# Reshaping a nanobody around a target tryptophan

A tryptophan in a loop, just past the end of a helix, is the landmark of this site on a DUF2218 domain-containing protein from Gammaproteobacteria. Acidic residues and a short strand follow it. The binder is a 122-residue nanobody.

Target sequence: MTLSATAHVVTATPARYINRLCKHFAHRVPVSHDEQQGRIEFDLGLGLLRAEGDGLTLAVESATPEGLERLKEIVGSHFVRVAWQEELDLEWSA

Starting nanobody: QVQLVESGGGVVQAGGSLRLSCAASGSFYGILAFAWYRQAPGNVRRLVAAIPVEDGSTNYEDSVRGRFTISRDNAENTVSLQMNSLKPEDTAIYYCNVSYVLTRRFRIRDSWGQGTQVTVSS

The two are predicted to dock like this:
Amino acid sequence: MTLSATAHVVTATPARYINRLCKHFAHRVPVSHDEQQGRIEFDLGLGLLRAEGDGLTLAVESATPEGLERLKEIVGSHFVRVAWQEELDLEWSA
Amino acid sequence: QVQLVESGGGVVQAGGSLRLSCAASGSFYGILAFAWYRQAPGNVRRLVAAIPVEDGSTNYEDSVRGRFTISRDNAENTVSLQMNSLKPEDTAIYYCNVSYVLTRRFRIRDSWGQGTQVTVSS
């Protein structure tokens, strides 16, 4: 059973965020990425990044509600730290 | 919301120094970065220096590199700009800017100070 949540942020530079987020985590966990997408394999589950539409879609997956909430916080907090030059909202669907 | 109060501007002779200061207060989840911008008469507001809170990796406009130093005080939510070897072309209104997370829902916003005049005479 896999629980998931997604968020979409409007940005002209989704590739920059995919690169910076993925490079941050690459020293700790398995990561793969290119300009269009990223995959981060946390102990608690999965982080996914995709350049699509008018910006960037972020997704997290976990086997437990607790893991899901932890991944939302981990991914969200690191995203805002690299996205500080933009006025944006990151709002998780679940 | 975040309120910003700048201080330290004034009139100085070319070659002189000034230190600008800016204090952030108000309601926020966390601060992400401070920056200083400037606007000369008839021109657009342009970035002078920025300092992200997380990694402290400073960024400077080329014309001020080596002369200006941006720094922040974590405990006081303040940012300073030390301006040395000032030139007449540094004359402008200097604005403090803060990028912050408004709530735990990761809403990034920014706020601007009112601006402080720096005038460098020949």

All structures here are computed, as is every verdict on whether binding grows, shrinks or holds; nothing is measured. Numbering runs sequentially along each chain, without an antibody scheme.

At the start, the binder's Leu32 and Ala33 (CDR1), Pro52 (CDR2), and Ser99 and Ile108 (CDR3) surround that tryptophan, target Trp84. Binder Phe106 lies against the helix, while the CDR3 backbone hydrogen-bonds to the strand at target Leu88 and Leu90. Each variant makes its substitutions in the running best, initially this starting nanobody.

## P52A + V53A

The P52A + V53A variant is predicted to bind more weakly than the running best. In CDR2, Pro52 rests against target Trp84, while Val53 makes no lasting contact. The variant has no reliable placement, so its contacts are unknown. Losing the proline ring may cost packing and loop rigidity, but the substitutions cannot be judged separately.

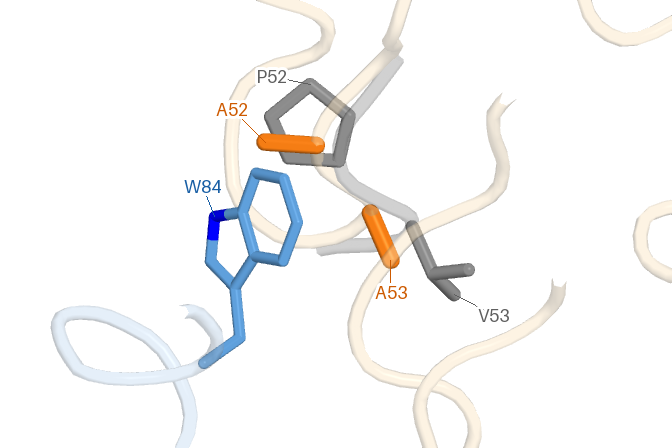
P52A + V53A near target Trp84, with old side chains in gray, new ones in orange and target residues in blue. Dashes in these pictures mark polar contacts in a single prediction; the description keeps to bonds found in a majority of the models.

## F106Y + I108F

With F106Y + I108F in place, predicted binding falls sharply. Binder Phe106 covers target Glu73, Gly76, Ser77, Val80 and Leu90, and Ile108 nestles among target Val80, Ala83, Trp84 and Leu88. No dependable complex emerges. An aromatic ring may be too large for the isoleucine's niche, although this pair alone cannot assign blame.

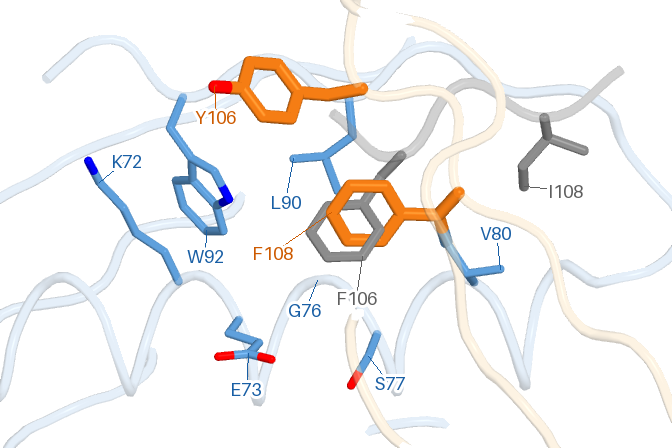
F106Y + I108F with target Lys72, Glu73, Gly76, Ser77, Val80, Leu90 and Trp92.

## Y29Q

When you put Y29Q into the binder, predicted affinity holds about steady. Tyr29 in CDR1 only grazes target Glu73, and glutamine finds no regular partner. Binder Ala50 picks up contact with target Trp84, and Phe106 with target Trp92, without a net benefit. Position 29 appears peripheral, and the running best keeps its tyrosine.

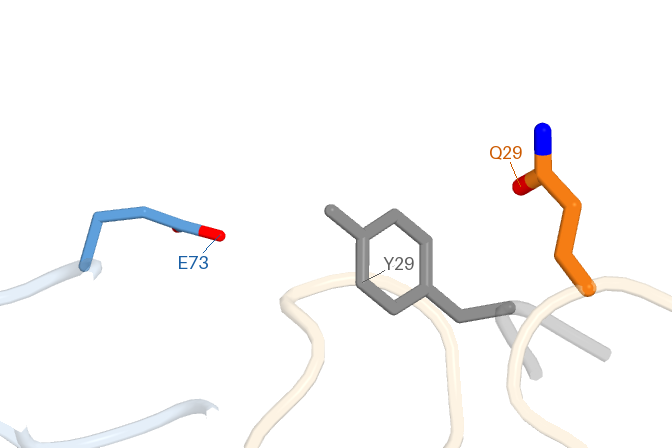
Y29Q beside target Glu73.

## G30R + F106Y

With G30R + F106Y in place, the target is predicted to be engaged better than by the running best. Gly30 in CDR1 has no stable contact, and arginine just brushes target Ser77. Binder Tyr106 gives up target Glu73 but keeps the other packing and the backbone bond to Leu90. Binder Asp110 also settles against target Glu87.

These modest shifts do not clearly explain the gain. Tyrosine is evidently acceptable at 106, which points to I108F as the earlier liability. Both G30R and F106Y are carried forward.

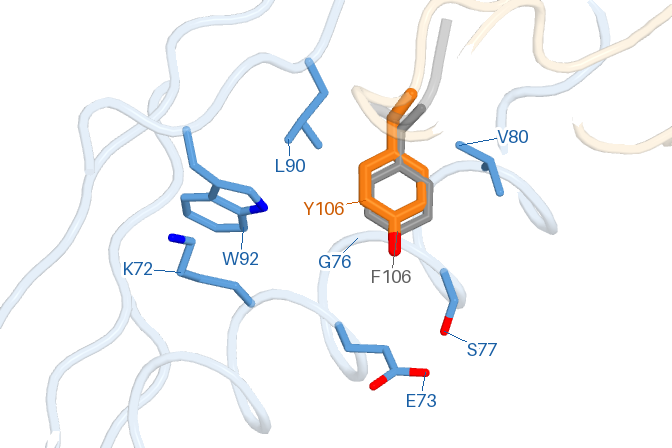
F106Y with target Lys72, Glu73, Gly76, Ser77, Val80, Leu90 and Trp92.

## P52M + R109Y

Modelled engagement of the target by the P52M + R109Y variant wanes steeply. Binder Pro52 touches target Trp84, and Arg109 in CDR3 forms a salt bridge with target Asp89. Methionine is longer and more flexible than proline, and tyrosine cannot supply the positive charge. Either could matter; the variant's position is too uncertain to tell.

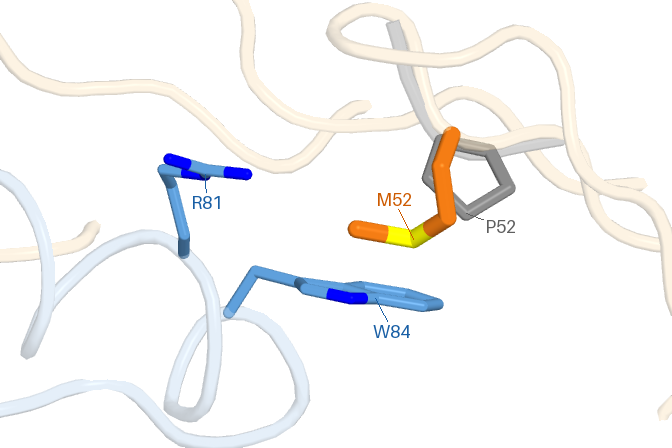
P52M near target Arg81 and Trp84, overlaid on the earlier design's pose.

## L32M + E54W

The L32M + E54W variant is expected to bind far more weakly than the running best. Binder Leu32 spans target Val80 and Trp84, while Glu54 in CDR2 lies against target Arg81. No trustworthy arrangement is found. Methionine may fill the leucine's space poorly, or the bulky tryptophan may be responsible.

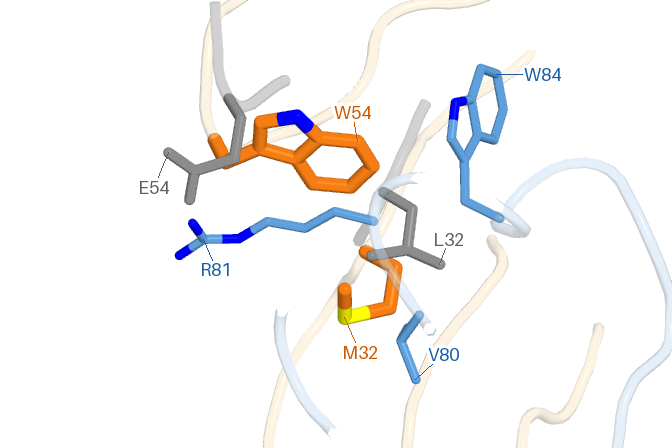
L32M + E54W with target Val80, Arg81 and Trp84.

## E54W + R104D

With E54W + R104D in place, predicted binding rises. Where binder Glu54 meets target Arg81, Trp54 meets both Arg81 and Trp84, though Pro52 loses its own contact with Trp84. Position 104 in CDR3 has no consistent partner before or after.

An indole ring offers a broad face to an arginine, a plausible source of the gain, but an indirect effect of R104D remains possible. L32M now looks the likelier problem in the previous variant. E54W and R104D both join the running best.

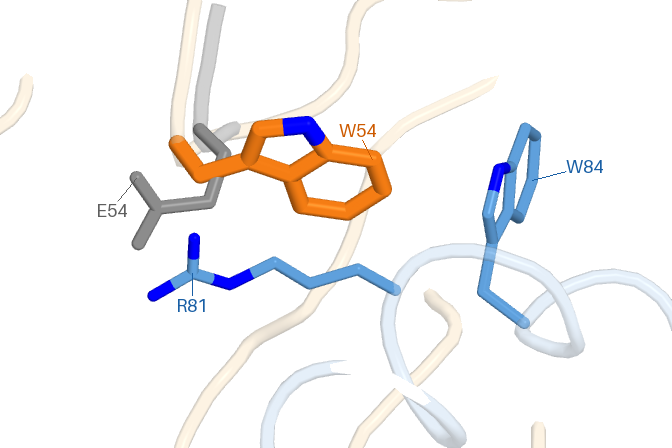
E54W with target Arg81 and Trp84.

## R105Y + Y106L

When you put R105Y + Y106L into the binder, predicted affinity drops a long way. Binder Arg105 pairs with target Glu91, and Tyr106 lies over target Gly76, Ser77, Val80 and Leu90. The variant cannot be placed with confidence. Glycine leaves room on a helix for a flat ring, which leucine may replace poorly, though the salt bridge is removed as well.

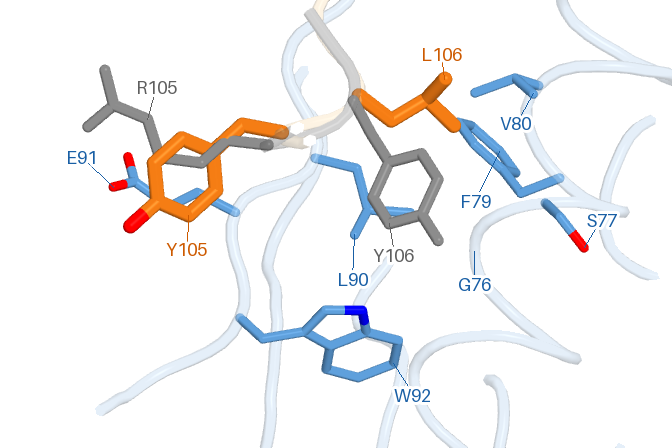
R105Y + Y106L with target Gly76, Ser77, Phe79, Val80, Leu90, Glu91 and Trp92, overlaid on the earlier pose.

## V101I + Y106K

With V101I + Y106K in place, the target is predicted to be engaged much worse than by the running best. Val101 in CDR3 touches target Val80, as does binder Tyr106. Isoleucine adds bulk, and lysine brings a charge to a largely nonpolar patch. No clear binding mode results. This fits a need for a ring at 106 without isolating it.

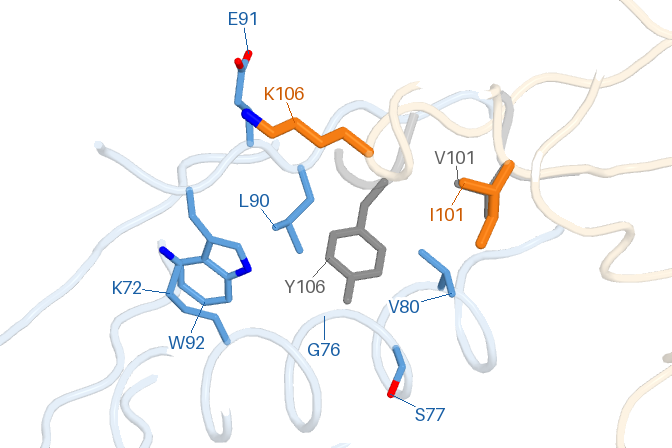
V101I + Y106K with target Lys72, Gly76, Ser77, Val80, Leu90, Glu91 and Trp92, overlaid on the earlier pose.

## A33L

Computed engagement by the A33L variant weakens greatly. The methyl group of binder Ala33 sits against target Trp84, and with leucine there the complex is no longer well defined. This substitution stands alone, so the loss belongs to it. The likely reason is that the tryptophan leaves too little room for a long side chain.

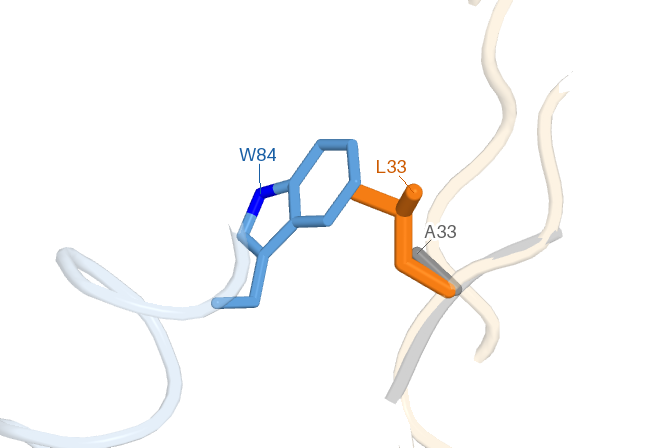
A33L beside target Trp84, overlaid on the earlier pose.

## L32F

The L32F variant is predicted to bind much more weakly than the running best. Binder Leu32 fits against target Val80 and Trp84, whereas the phenylalanine variant finds no convincing fit. Both side chains are hydrophobic, so size and shape probably decide the matter.

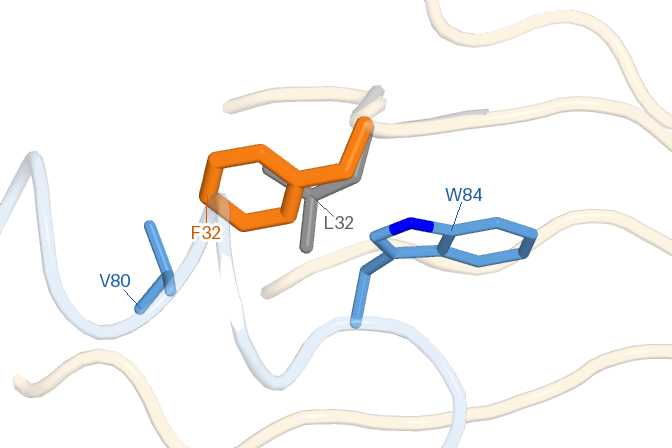
L32F with target Val80 and Trp84, overlaid on the earlier pose.

## L32I + L102E

With L32I + L102E in place, modelled binding falls heavily, and the placement becomes unreliable. Isoleucine branches closer to the backbone than leucine, changing the surface offered to target Val80 and Trp84. Leu102 in CDR3 has no lasting contact, but a new negative charge could still hurt near an acidic target. Together, the variants at 32 suggest a preference for leucine's particular shape.

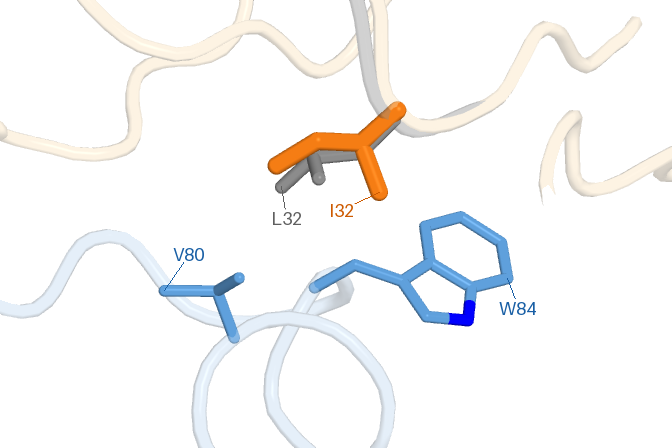
L32I with target Val80 and Trp84, overlaid on the earlier pose.

## A33E + R107K

When you put A33E + R107K into the binder, expected affinity falls sharply. Binder Ala33 touches target Trp84, and Arg107 in CDR3 forms a salt bridge with target Glu91. The new contacts cannot be established. Lysine preserves the charge, whereas glutamate adds both length and charge where leucine already fares badly, making A33E the stronger suspect.

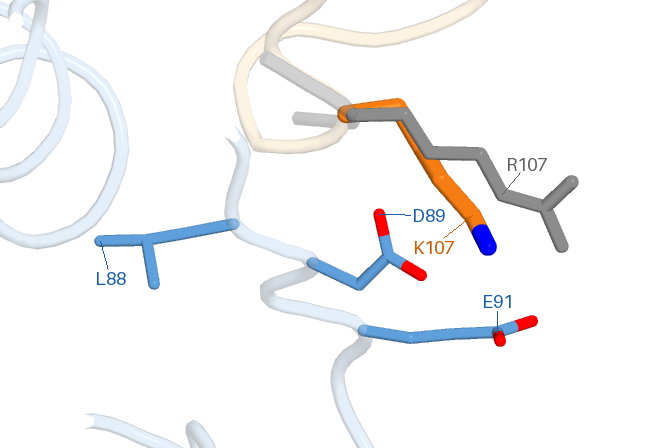
R107K with target Leu88, Asp89 and Glu91, overlaid on the earlier pose.

## A50W + V101Y

With A50W + V101Y in place, the target is predicted to be engaged far worse than by the running best. Ala50 in CDR2 borders target Trp84, and binder Val101 borders target Val80. Both small side chains become large rings, and no settled complex is obtained. Crowding at either position is a reasonable explanation.

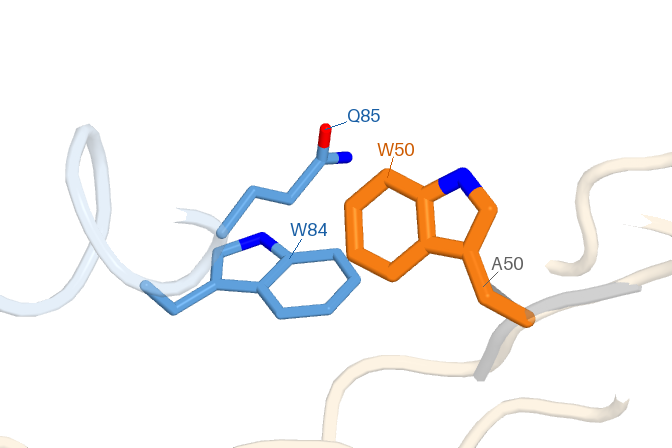
A50W near target Trp84 and Gln85, overlaid on the earlier pose.

## D110L

Predicted engagement by the D110L variant intensifies greatly. Asp110 in CDR3 makes a backbone hydrogen bond to target Glu87, but also holds a negative charge close to that glutamate. Leucine keeps the bond, removes the like-charge pairing and lies against target Gln85 and Glu87.

Elsewhere, binder Ala35 reaches target Trp84 and framework Tyr37 hydrogen-bonds to target Gln85, while binder Arg107 loses its salt bridge to target Glu91. Relief of repulsion probably lets the target loop settle more snugly. This single substitution earns the credit and is carried forward.

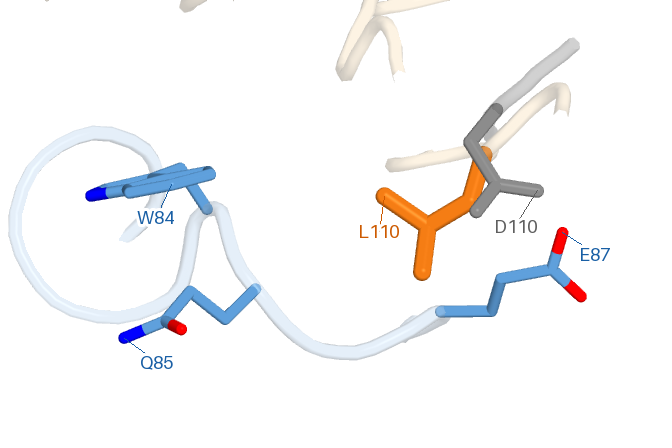
D110L with target Trp84, Gln85 and Glu87.

## A33P + Y106F

The A33P + Y106F variant is computed to bind more weakly than the running best. Compact Pro33 still touches target Trp84, but binder Leu32 no longer does. Binder Phe106 retains the tyrosine's contacts, now including target Trp92, and adds target Glu73 and Ser77, so wider contact need not mean a better design. Proline may distort CDR1, or the missing hydroxyl may matter.

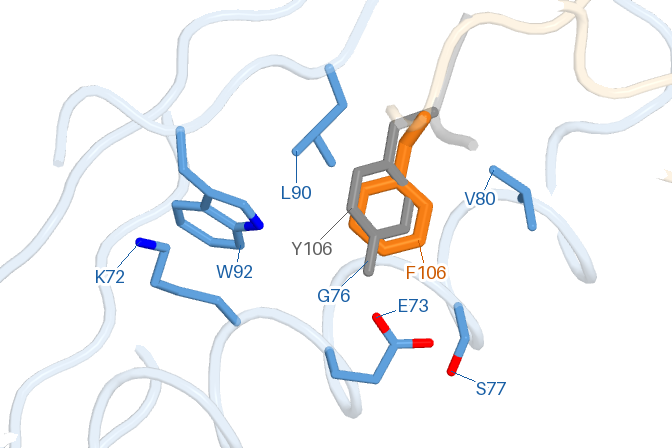
Y106F with target Lys72, Glu73, Gly76, Ser77, Val80, Leu90 and Trp92.

## Y106F + L110Y

With Y106F + L110Y in place, predicted binding falls. Binder Phe106 again adds target Glu73 and Ser77. Binder Tyr110 keeps the leucine's contacts and hydrogen-bonds to the backbone of target Gln85. Binder Pro52 and Ile108 gain contact with target Trp84 and Glu87, respectively.

However, the Ala35 and Tyr37 contacts that arrived with D110L disappear. The larger ring may shift the target loop, though Y106F, shared with the previous variant, could also be responsible.

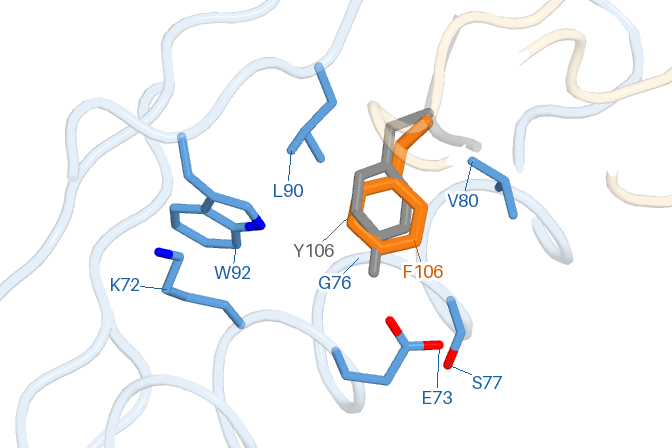
Y106F shown against target Lys72, Glu73, Gly76, Ser77, Val80, Leu90 and Trp92.

## R105A

When you put R105A into the binder, predicted affinity stays about level. Binder Arg105 has by now lost its earlier salt bridge to target Glu91, and neither it nor alanine makes a sustained contact. The side chain seems dispensable in this setting, and the running best is unchanged.

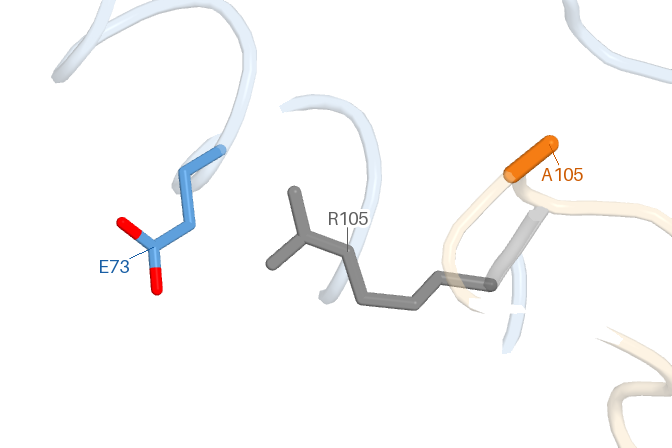
R105A with target Glu73.

## What this target wants from a binder

The overall best design carries G30R + E54W + R104D + F106Y + D110L. It has a confidently modelled interface and is predicted to bind far better than the starting nanobody.

Final nanobody: QVQLVESGGGVVQAGGSLRLSCAASGSFYRILAFAWYRQAPGNVRRLVAAIPVWDGSTNYEDSVRGRFTISRDNAENTVSLQMNSLKPEDTAIYYCNVSYVLTDRYRIRLSWGQGTQVTVSS

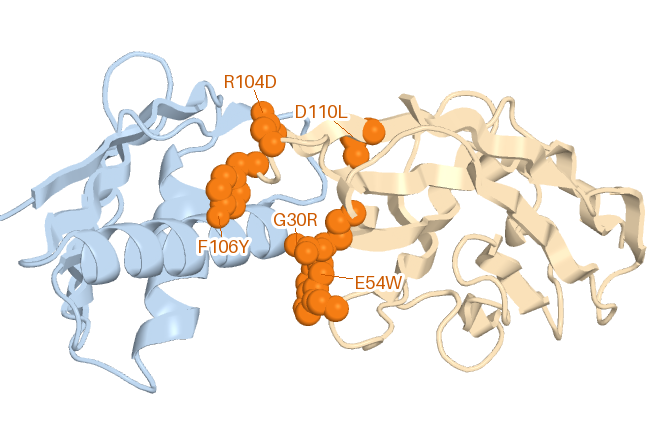
The whole final complex, with the target in pale blue, the binder in pale orange and side chains that differ from the start as orange spheres.

The predictions favor a close-fitting cradle for target Trp84: leucine at binder position 32, alanines at 33, 35 and 50, isoleucine at 108, and Ser99 bonding to the tryptophan's backbone. Added bulk at 32 or 33 is disfavored, and probably at 50 and 108 too, although those were changed only in pairs.

Beyond the cradle, they favor an aromatic ring at binder position 106, tentatively tyrosine, over target Gly76, Val80, Leu90 and Trp92, and they support tryptophan at 54 against target Arg81. CDR3 should keep its backbone bonds to target Leu88 and Leu90, with Arg107 and Arg109 facing target Asp89. Binder positions 29 and 105 appear to matter little.

The clearest predicted gain comes at binder position 110. Use leucine there, leave room for Tyr37 to reach target Gln85, and avoid a negative charge beside target Glu87.